# Substitutions in a minibinder against an NB-ARC domain-containing protein

One aromatic ring stands out at this target site: a phenylalanine on a strand, with isoleucine and leucine close by in the sequence. The target is an NB-ARC domain-containing protein from the plant order Malpighiales; such domains are best known from plant disease-resistance proteins. The binder is a minibinder of 64 residues. Structures and outcomes alike were computed, each effect being read from how a structure prediction model scored the interfaces, and nothing was measured.

Target sequence: MKVAGCSMVTEIVANEEEGIKDEIIFSKLEILELHRLPSLTSFCSEKHSFDFPSLVEVTVEQCPGMKFFSNGALSTPKLRRVKLTEEDKKGSWVGNLNTTIQQLSTQTKAQIAESSSS

Starting design: SNSSPYIGIILDRDKEGRLRLTIEIDSSSSFSSKEFQKILSKIIKEIAKNQGIEKLRIPIPLVN

Predicted complex (target, then binder):
Amino acid sequence: MKVAGCSMVTEIVANEEEGIKDEIIFSKLEILELHRLPSLTSFCSEKHSFDFPSLVEVTVEQCPGMKFFSNGALSTPKLRRVKLTEEDKKGSWVGNLNTTIQQLSTQTKAQIAESSSS
Amino acid sequence: SNSSPYIGIILDRDKEGRLRLTIEIDSSSSFSSKEFQKILSKIIKEIAKNQGIEKLRIPIPLVN
């Protein structure tokens, strides 16, 4: 039998070796989707650099703990929207992926208080 | 029936032909270890490095 009581996935790209700072380039990727990752706090909490020269859309659906995308250098020159649901065809964009996610996280917090109002 | 929790990594194209990477948990009940985090990170870096990969689906079980 396997492991019980383990930590949930908290990041997508983790430090595989101590002190290593990578530069990661997704040269052709146009759409990134993160779905149902309940413990996710970021895509990467390390100081890795990410370059997404073709990325135009990001969806972060059912990832309530996500506050930012990454801590390292981040380039998304063609990114135009971040969506919290697949049905949101317009999305949100304030010019920076980290900032956009941070603002969307604040809006989600306002929606957490269900059925407690009278 | 019960199944082991795992993360799905899906590289495909949407209906408009745009290259898409999807990362999701296959089960609502999940847990992970440091070994799993390293495997996930390696796979994501390989996808970035290999610009010719057009379609990929990898279920990564949370049991090693």

The ring belongs to target Phe26. In the starting design, binder Ile44 and Ala48, both on helix 1, rested against it. Beside the helix, binder strand 2 ran along the target strand from Glu30 to His35, pairing backbone to backbone. There binder Leu21 met target Leu29 and Leu32, and binder Ile23 met target Ile12 and Leu34. Charged and polar contacts lay around this greasy centre, among them binder Lys45 with target Glu16 and Asp22.

Below, "the template" means the best design so far, which at first was the starting design. Each candidate was compared with it and replaced it only where the text says so.

**Candidate 1.** The substitutions were I7V on strand 1, R18E on strand 2 and A48Y on helix 1. Basically, the trio pushed predicted binding sharply downward, and the template stayed. In the template, binder Arg18 lay against target Glu30 and Ile31, with the like charge of target Arg81 nearby; binder Ile7 grazed target Val9, and binder Ala48 touched target Phe26. The candidate gave no trustworthy placement on the target, so its new contacts cannot be read. Setting an acid near target Glu30 may have contributed, but the three changes cannot be separated.

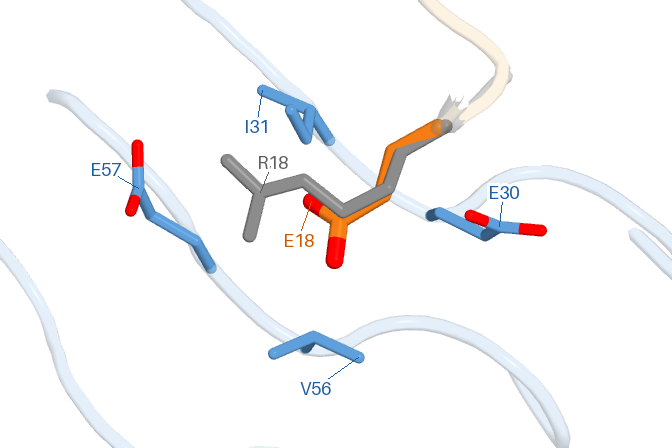
Close-up of R18E, with target residues Glu30, Ile31, Val56 and Glu57; the old side chain is gray, the new one orange and the target blue. Here and below, any dashes link polar atoms that lie close in one sampled model; the discussion ignores those that don't recur across predictions.

**Candidate 2.** The substitution was F36V, on helix 1. With it made, recognition of the target was predicted to improve, and this candidate became the template. Binder Phe36 had rested against target Val9; the smaller Val36 kept no lasting contact with the target. The listed contacts therefore do not explain the gain, which came despite the loss of an aromatic contact.

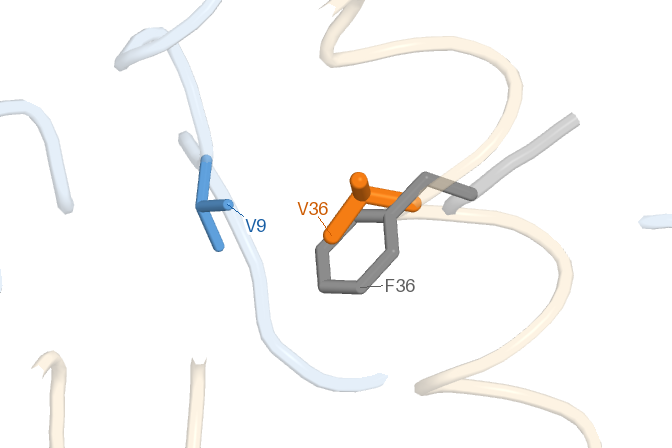
Close-up of F36V beside target Val9.

**Candidate 3.** The substitutions were I7M and I9V on strand 1 and F31Y in a loop. Effect on predicted target engagement: improved relative to the template, so all three were carried forward. Binder Met7 still lay against target Val9, and binder position 9 had no lasting contact before or after. Binder Phe31 had paired through its backbone with target Cys6; Tyr31 only brushed target Lys2, Ser7 and Met8. Elsewhere, binder Thr22 lost a hydrogen bond to target Glu33 and binder Ser41 its contact with target Val13, while binder Glu54 gained a salt bridge with target Lys28. That pairing of opposite charges may have helped, but no single substitution can be credited.

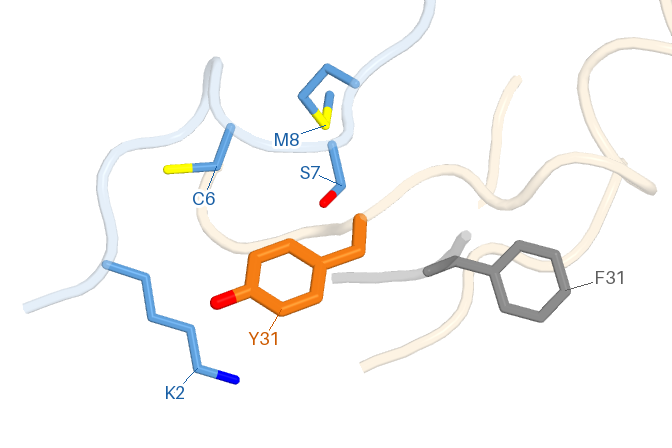
Close-up of F31Y, with target residues Lys2, Cys6, Ser7 and Met8.

**Candidate 4.** The substitutions were I25D at strand 2 and S27A and S33A in a loop. Annotation for the set: strongly affinity-reducing, as predicted, and the template stayed. Binder Ile25 had lain against target Leu37 while its backbone hydrogen-bonded to target Arg36. Asp25 instead met target Cys6 and hydrogen-bonded to the backbone of target Ser7. Binder position 27 had no lasting contact either way, and Ala33 rested on target Met8, where Ser33 had only grazed target Ser7. The salt bridge from binder Glu54 was also lost. A charged side chain probably suits the surroundings of target Leu37 poorly, though the three changes came together.

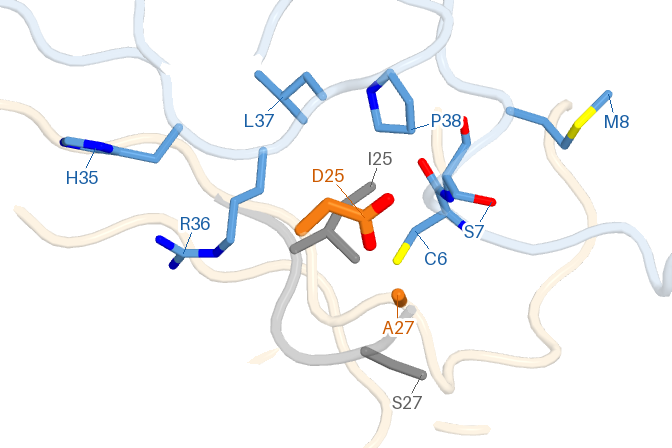
Close-up of I25D and S27A, with target residues Cys6, Ser7, Met8, His35, Arg36, Leu37 and Pro38.

**Candidate 5.** The substitution was Q51E, in the loop after helix 1. Think of it as a large predicted downgrade to binding; the template stayed. Binder Gln51 had touched and hydrogen-bonded to target Ser27. Glu51 kept that bond and added others to the backbone of target Ser27, Lys28 and Leu29, so the local picture looked richer. Elsewhere, binder Gln37 lost its hydrogen bond to the backbone of target Glu11, and binder Glu54 its salt bridge with target Lys28. Those losses may have outweighed the local gains.

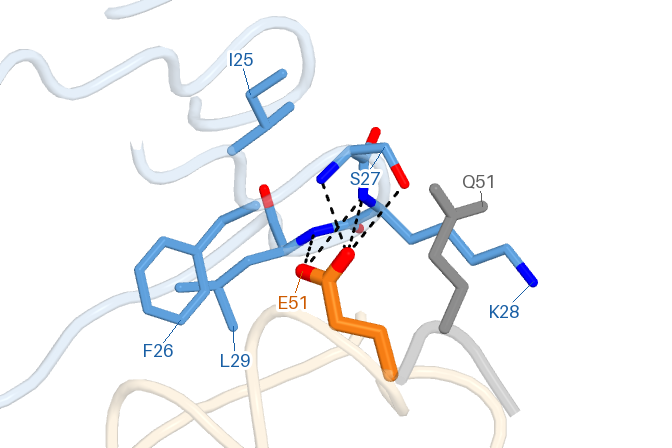
Close-up of Q51E, with target residues Ile25, Phe26, Ser27, Lys28 and Leu29.

**Candidate 6.** The substitution was I25D, this time alone. Basically, it pushed predicted binding downward, by a clear rather than a large step, and the template stayed. Asp25 paired through its backbone with target His35, but the contact with target Leu37 and the backbone bond to target Arg36 were gone, as was the salt bridge from binder Glu54. Binder Gln37 and Ser41 picked up new contacts with target Thr10, Val13 and Ala14, evidently not enough to compensate. The likely reason is again a charge replacing a greasy side chain, here without other substitutions to cloud the reading.

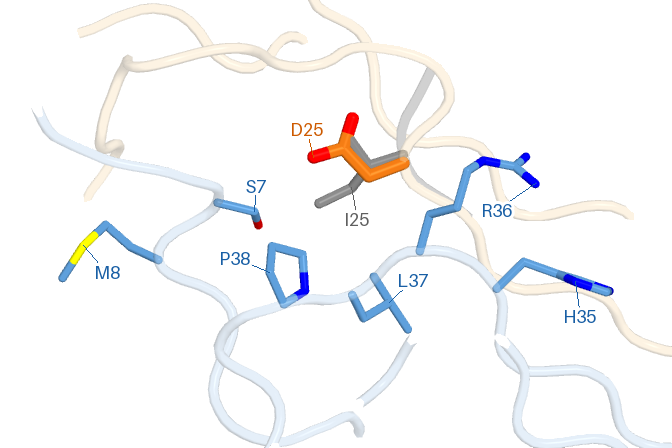
Close-up of I25D, with target residues Ser7, Met8, His35, Arg36, Leu37 and Pro38.

**Candidate 7.** The substitutions were T22K on strand 2 and Q37T and S41Y on helix 1. With all three made, recognition of the target was predicted to deteriorate greatly, and the template stayed. Lys22 touched target Glu33, as Thr22 had, and also His35. Tyr41 gave up a hydrogen bond to the backbone of target Ala14 but spread over target Val13, Ala14, Glu16 and His48 and bonded to Asp22. Thr37 kept only target Ala14, losing the bond to the backbone of target Glu11, perhaps because threonine is shorter than glutamine. Binder Lys45, Gln51 and Glu54 each lost a contact too, and the blame cannot be divided.

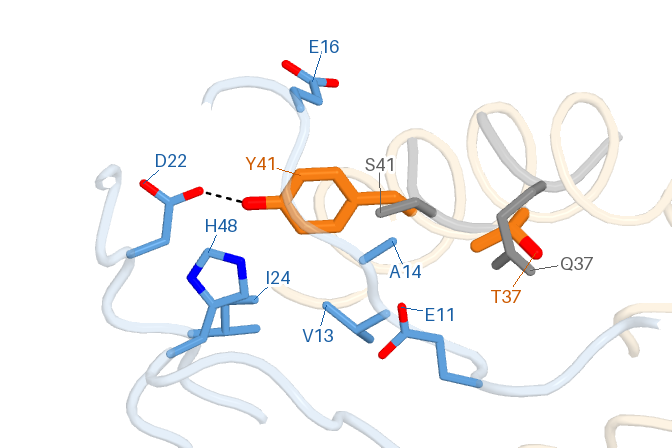
Close-up of S41Y and Q37T, with target residues Glu11, Val13, Ala14, Glu16, Asp22, Ile24 and His48.

**Candidate 8.** The substitution was S30P, in the loop after strand 2. Effect on predicted target engagement: clearly reduced relative to the template, which stayed. Both binder Ser30 and Pro30 rested against target Met8, and binder Thr22 even regained its hydrogen bond to target Glu33. The contacts do not explain the decline.

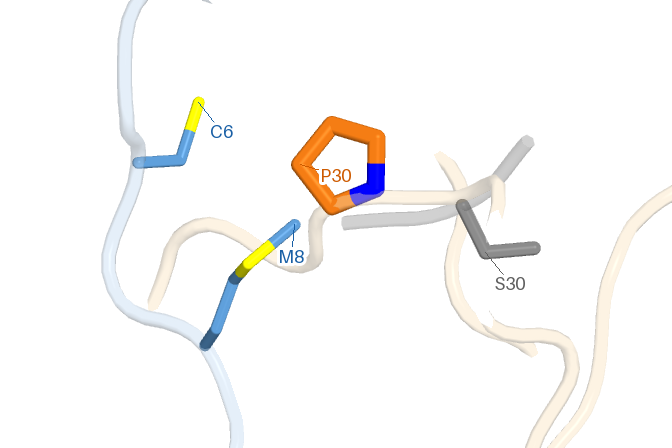
Close-up of S30P, with target residues Cys6 and Met8.

**Candidate 9.** The substitutions were L21N and I23Y on strand 2 and S32V in a loop. Annotation for the set: strongly affinity-reducing, as predicted, and the template stayed. Binder Leu21 had met target Leu29 and Leu32; binder Ile23 had met target Ile12, Leu34 and Leu37; binder Ser32 had paired through its backbone with target Ser7. No reliable placement emerged for the candidate. Polar asparagine among target leucines is a plausible contributor, but not an isolated one.

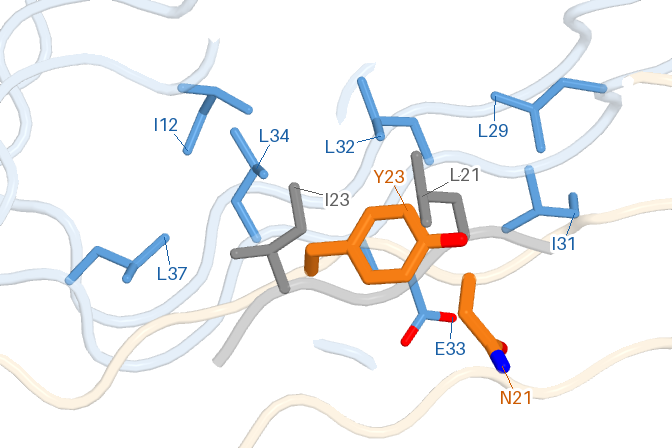
Close-up of I23Y and L21N, laid onto the earlier design's pose, with target residues Ile12, Leu29, Ile31, Leu32, Glu33, Leu34 and Leu37.

**Candidate 10.** The substitutions were L21I on strand 2 and K45P and A48E on helix 1. Think of the set as a large predicted downgrade to binding; the template stayed. Ile21 kept the contacts of Leu21, including the backbone pairing with target Ile31 and Glu33. Binder Lys45 had formed a salt bridge with target Asp22, which uncharged Pro45 could not do, and this may be part of the cause. Glu48 only skimmed target Ile25 and Phe26. The whole binder shifted, so the effects of the three changes stay entangled.

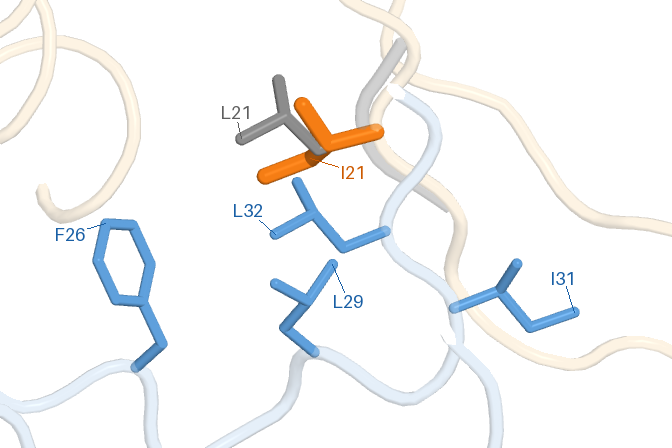
Close-up of L21I, with target residues Phe26, Leu29, Ile31 and Leu32.

**Candidate 11.** The substitutions were L21F on strand 2, K42L on helix 1 and E54Q in a loop near the binder's end. Basically, together they pushed predicted binding sharply downward, and the template stayed. Phe21 kept the contacts of Leu21 and added target Phe26. Leu42 lost a light touch on target Glu16. Gln54 lost the salt bridge with target Lys28, as expected of a neutral side chain. That loss may have mattered, but this candidate cannot show how much.

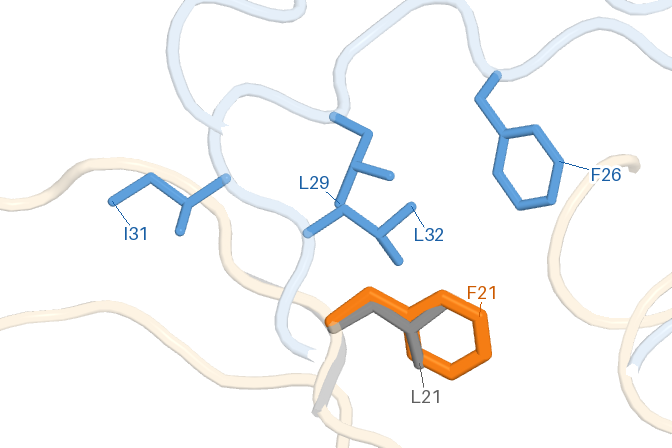
Close-up of L21F, with target residues Phe26, Leu29, Ile31 and Leu32.

**Candidate 12.** The substitutions were S30P in a loop, Q37L on helix 1 and Q51E in the loop beyond it. With these made, recognition of the target was predicted to deteriorate greatly, and the template stayed. Pro30 lost target Met8. Leu37, whose side chain cannot hydrogen-bond, gave up the bond to the backbone of target Glu11. Glu51 again gained bonds to the target backbone, at Ser27 and Lys28, while the salt bridge from binder Glu54 vanished. S30P and Q51E had each been unfavorable alone, so the share due to Q37L is unknown.

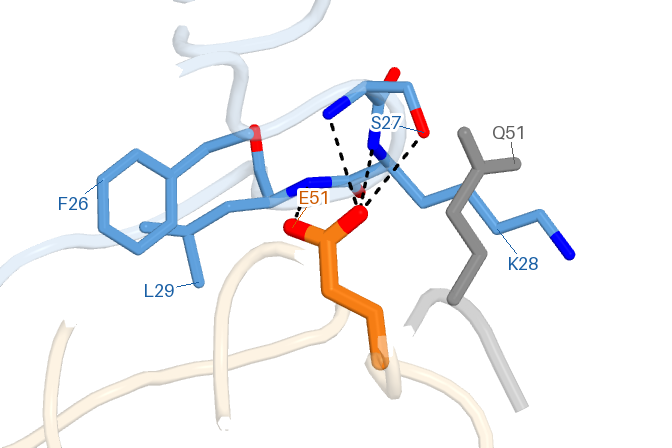
Close-up of Q51E, with target residues Phe26, Ser27, Lys28 and Leu29.

**Candidate 13.** The substitutions were L19H and I23R on strand 2 and Q37W on helix 1. Effect on predicted target engagement: greatly reduced relative to the template, which stayed. Binder Leu19 had lain against target Lys28 and Leu29, and binder Ile23 among target Ile12, Leu34 and Leu37. The candidate's placement was too uncertain to interpret. A charged arginine in that greasy setting probably did not help, though the three changes were not separated.

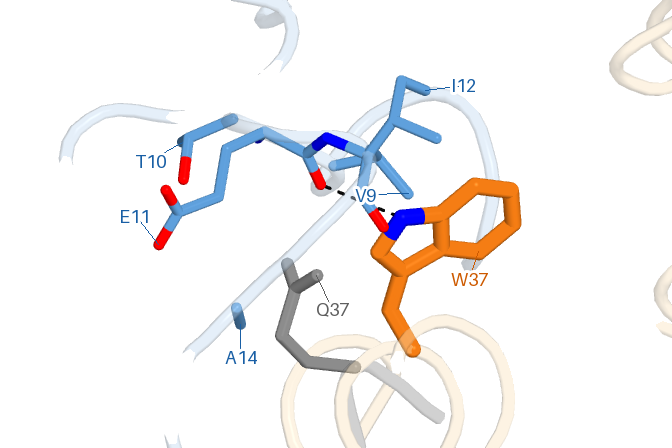
Close-up of Q37W, with target residues Val9, Thr10, Glu11, Ile12 and Ala14.

**Candidate 14.** The substitution was L21V, alone on strand 2. Annotation: strongly affinity-reducing, as predicted, and the template stayed. Val21 still touched target Leu29 and Leu32 and kept its backbone pairing. At a distance, binder Ile25 lost its backbone bond to target Arg36 and binder Glu54 its salt bridge. Valine is smaller than leucine and may have filled the space less well.

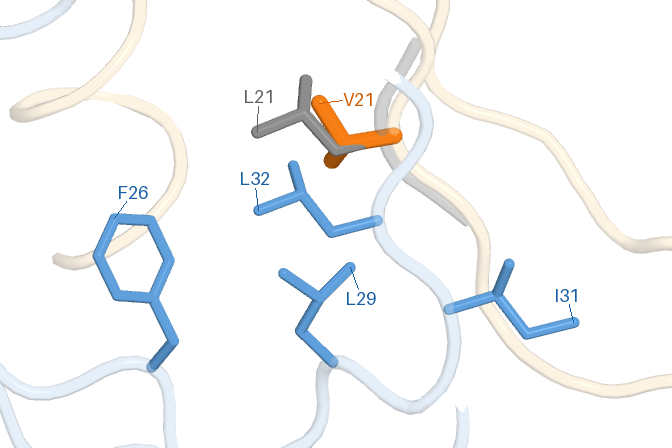
Close-up of L21V, with target residues Phe26, Leu29, Ile31 and Leu32.

**Candidate 15.** The substitutions were L21V on strand 2, A48S on helix 1 and Q51E in a loop. Think of the set as a large predicted downgrade to binding; the template stayed. Val21 and Ser48 kept their predecessors' contacts, the latter with target Phe26, and Glu51 again gained bonds to the target backbone. Binder Met7, Ile25 and Gln37 each lost a contact. L21V and Q51E had each been strongly unfavorable alone, so this outcome says little about A48S.

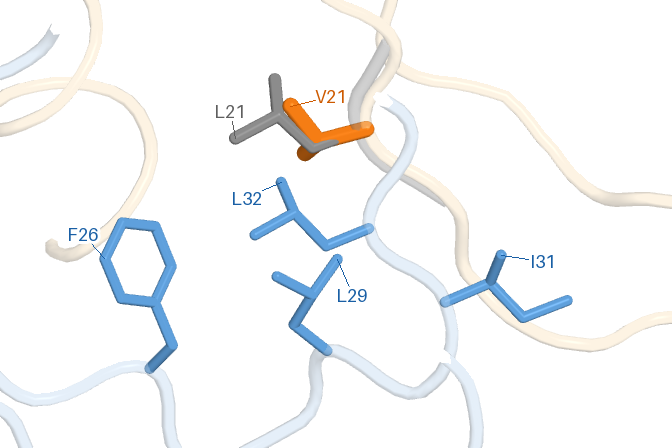
Close-up of L21V, with target residues Phe26, Leu29, Ile31 and Leu32.

**Candidate 16.** The substitution was L21F, now alone. Basically, it pushed predicted binding sharply downward, and the template stayed. Phe21 touched the same target leucines and kept the backbone pairing, but binder Gln37 lost its contacts with target Glu11 and Ala14, and binder Glu54 its salt bridge. Since smaller valine had also failed to match leucine, side-chain size appears to matter in both directions here.

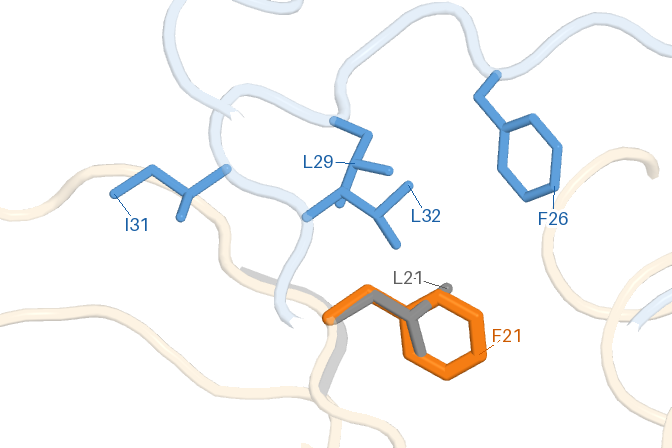
Close-up of L21F, with target residues Phe26, Leu29, Ile31 and Leu32.

**Candidate 17.** The substitution was K42R, on helix 1. With it made, recognition of the target was predicted to continue essentially unaltered, and the template stayed. Both side chains only skimmed target Glu16, and both are positively charged, which probably accounts for the small effect.

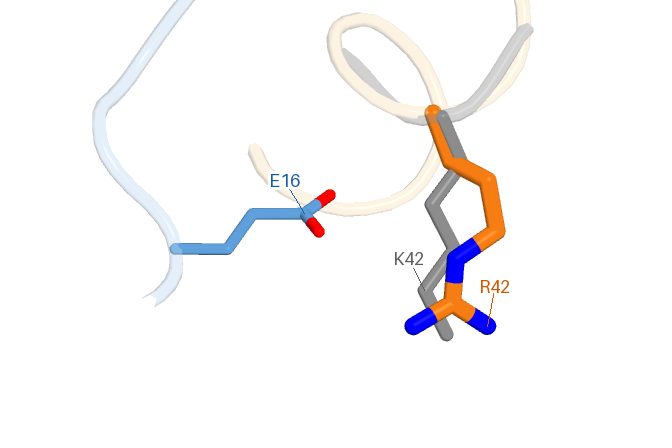
Close-up of K42R beside target Glu16.

**Candidate 18.** The substitution was S30A, in the loop after strand 2. Effect on predicted target engagement: comparable to the template, which stayed. Ala30 touched target Met8 more lightly than Ser30 had, while binder Lys42 settled against target Glu16. The serine hydroxyl seems to contribute little here.

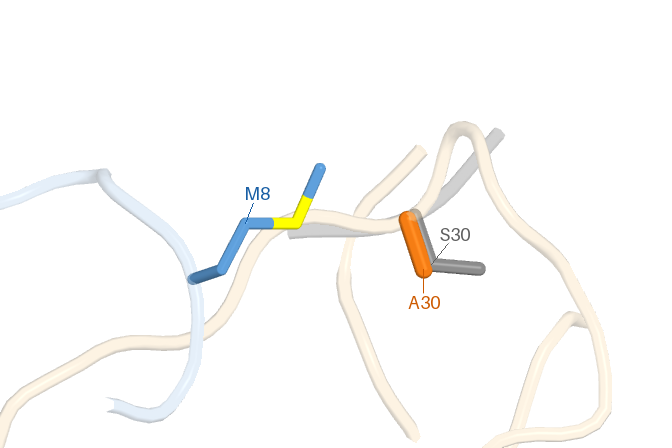
Close-up of S30A beside target Met8.

**Candidate 19.** The substitution was I47W, on helix 1. Annotation: strongly affinity-reducing, as predicted, and the template stayed. Binder Ile47 had only grazed target Phe26, whereas Trp47 pressed on both Phe26 and Leu29. Meanwhile binder Leu19 lost target Leu29, Met7 lost target Val9, and Ile25 lost its backbone bond to target Arg36. The much larger side chain may have disturbed its surroundings.

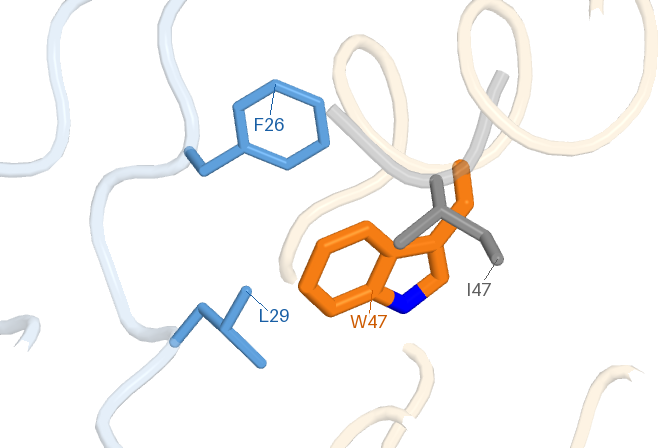
Close-up of I47W, with target residues Phe26 and Leu29.

The overall best was the design from candidate 3, carrying I7M, I9V, F31Y and F36V. It was predicted to be far better than the starting design.

Final design: SNSSPYMGVILDRDKEGRLRLTIEIDSSSSYSSKEVQKILSKIIKEIAKNQGIEKLRIPIPLVN

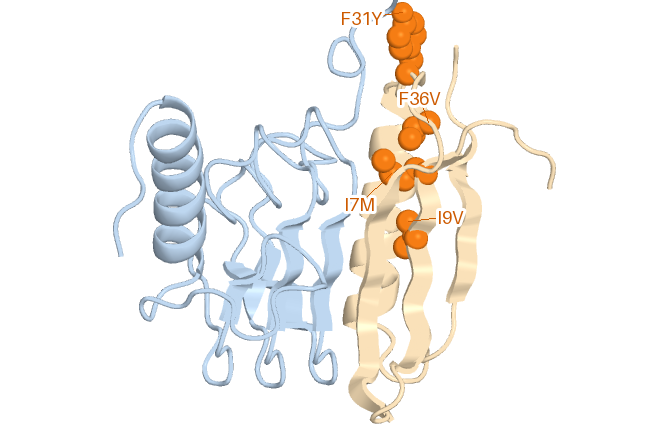
The whole final complex, with the target pale blue, the binder pale orange and the side chains that differ from the start shown as orange spheres.

What does this target want from a binder? The predictions favor a strand that pairs with target residues Glu30 to His35 and turns greasy side chains toward target Ile12, Leu29, Leu32, Leu34 and Leu37. Binder position 21 was the most exacting: leucine was favored, and valine and phenylalanine each cost much when tried alone, although both kept the local contacts. At position 25, isoleucine was favored over aspartate. At position 23, isoleucine fits its greasy neighbours, but tyrosine and arginine were tried only in company.

On the helix, the model places Ile44 and the small Ala48 against target Phe26. Tryptophan at neighbouring position 47 is best avoided, even though it touched more of the target. Lys45 faces target Asp22 and Gln37 reaches the backbone of target Glu11; a positive charge and a hydrogen-bonding side chain look sensible there, but neither position was tested alone. At position 36, valine was favored over phenylalanine for reasons the contacts do not show.

In the loops, the predictions favor neutral Gln51 over glutamate, and serine or alanine over proline at position 30. Glu54 opposite target Lys28 looks useful but remains unproven. The broadest lesson is that added contacts did not guarantee a better prediction: Q51E and I47W both gained them locally and still fell far behind.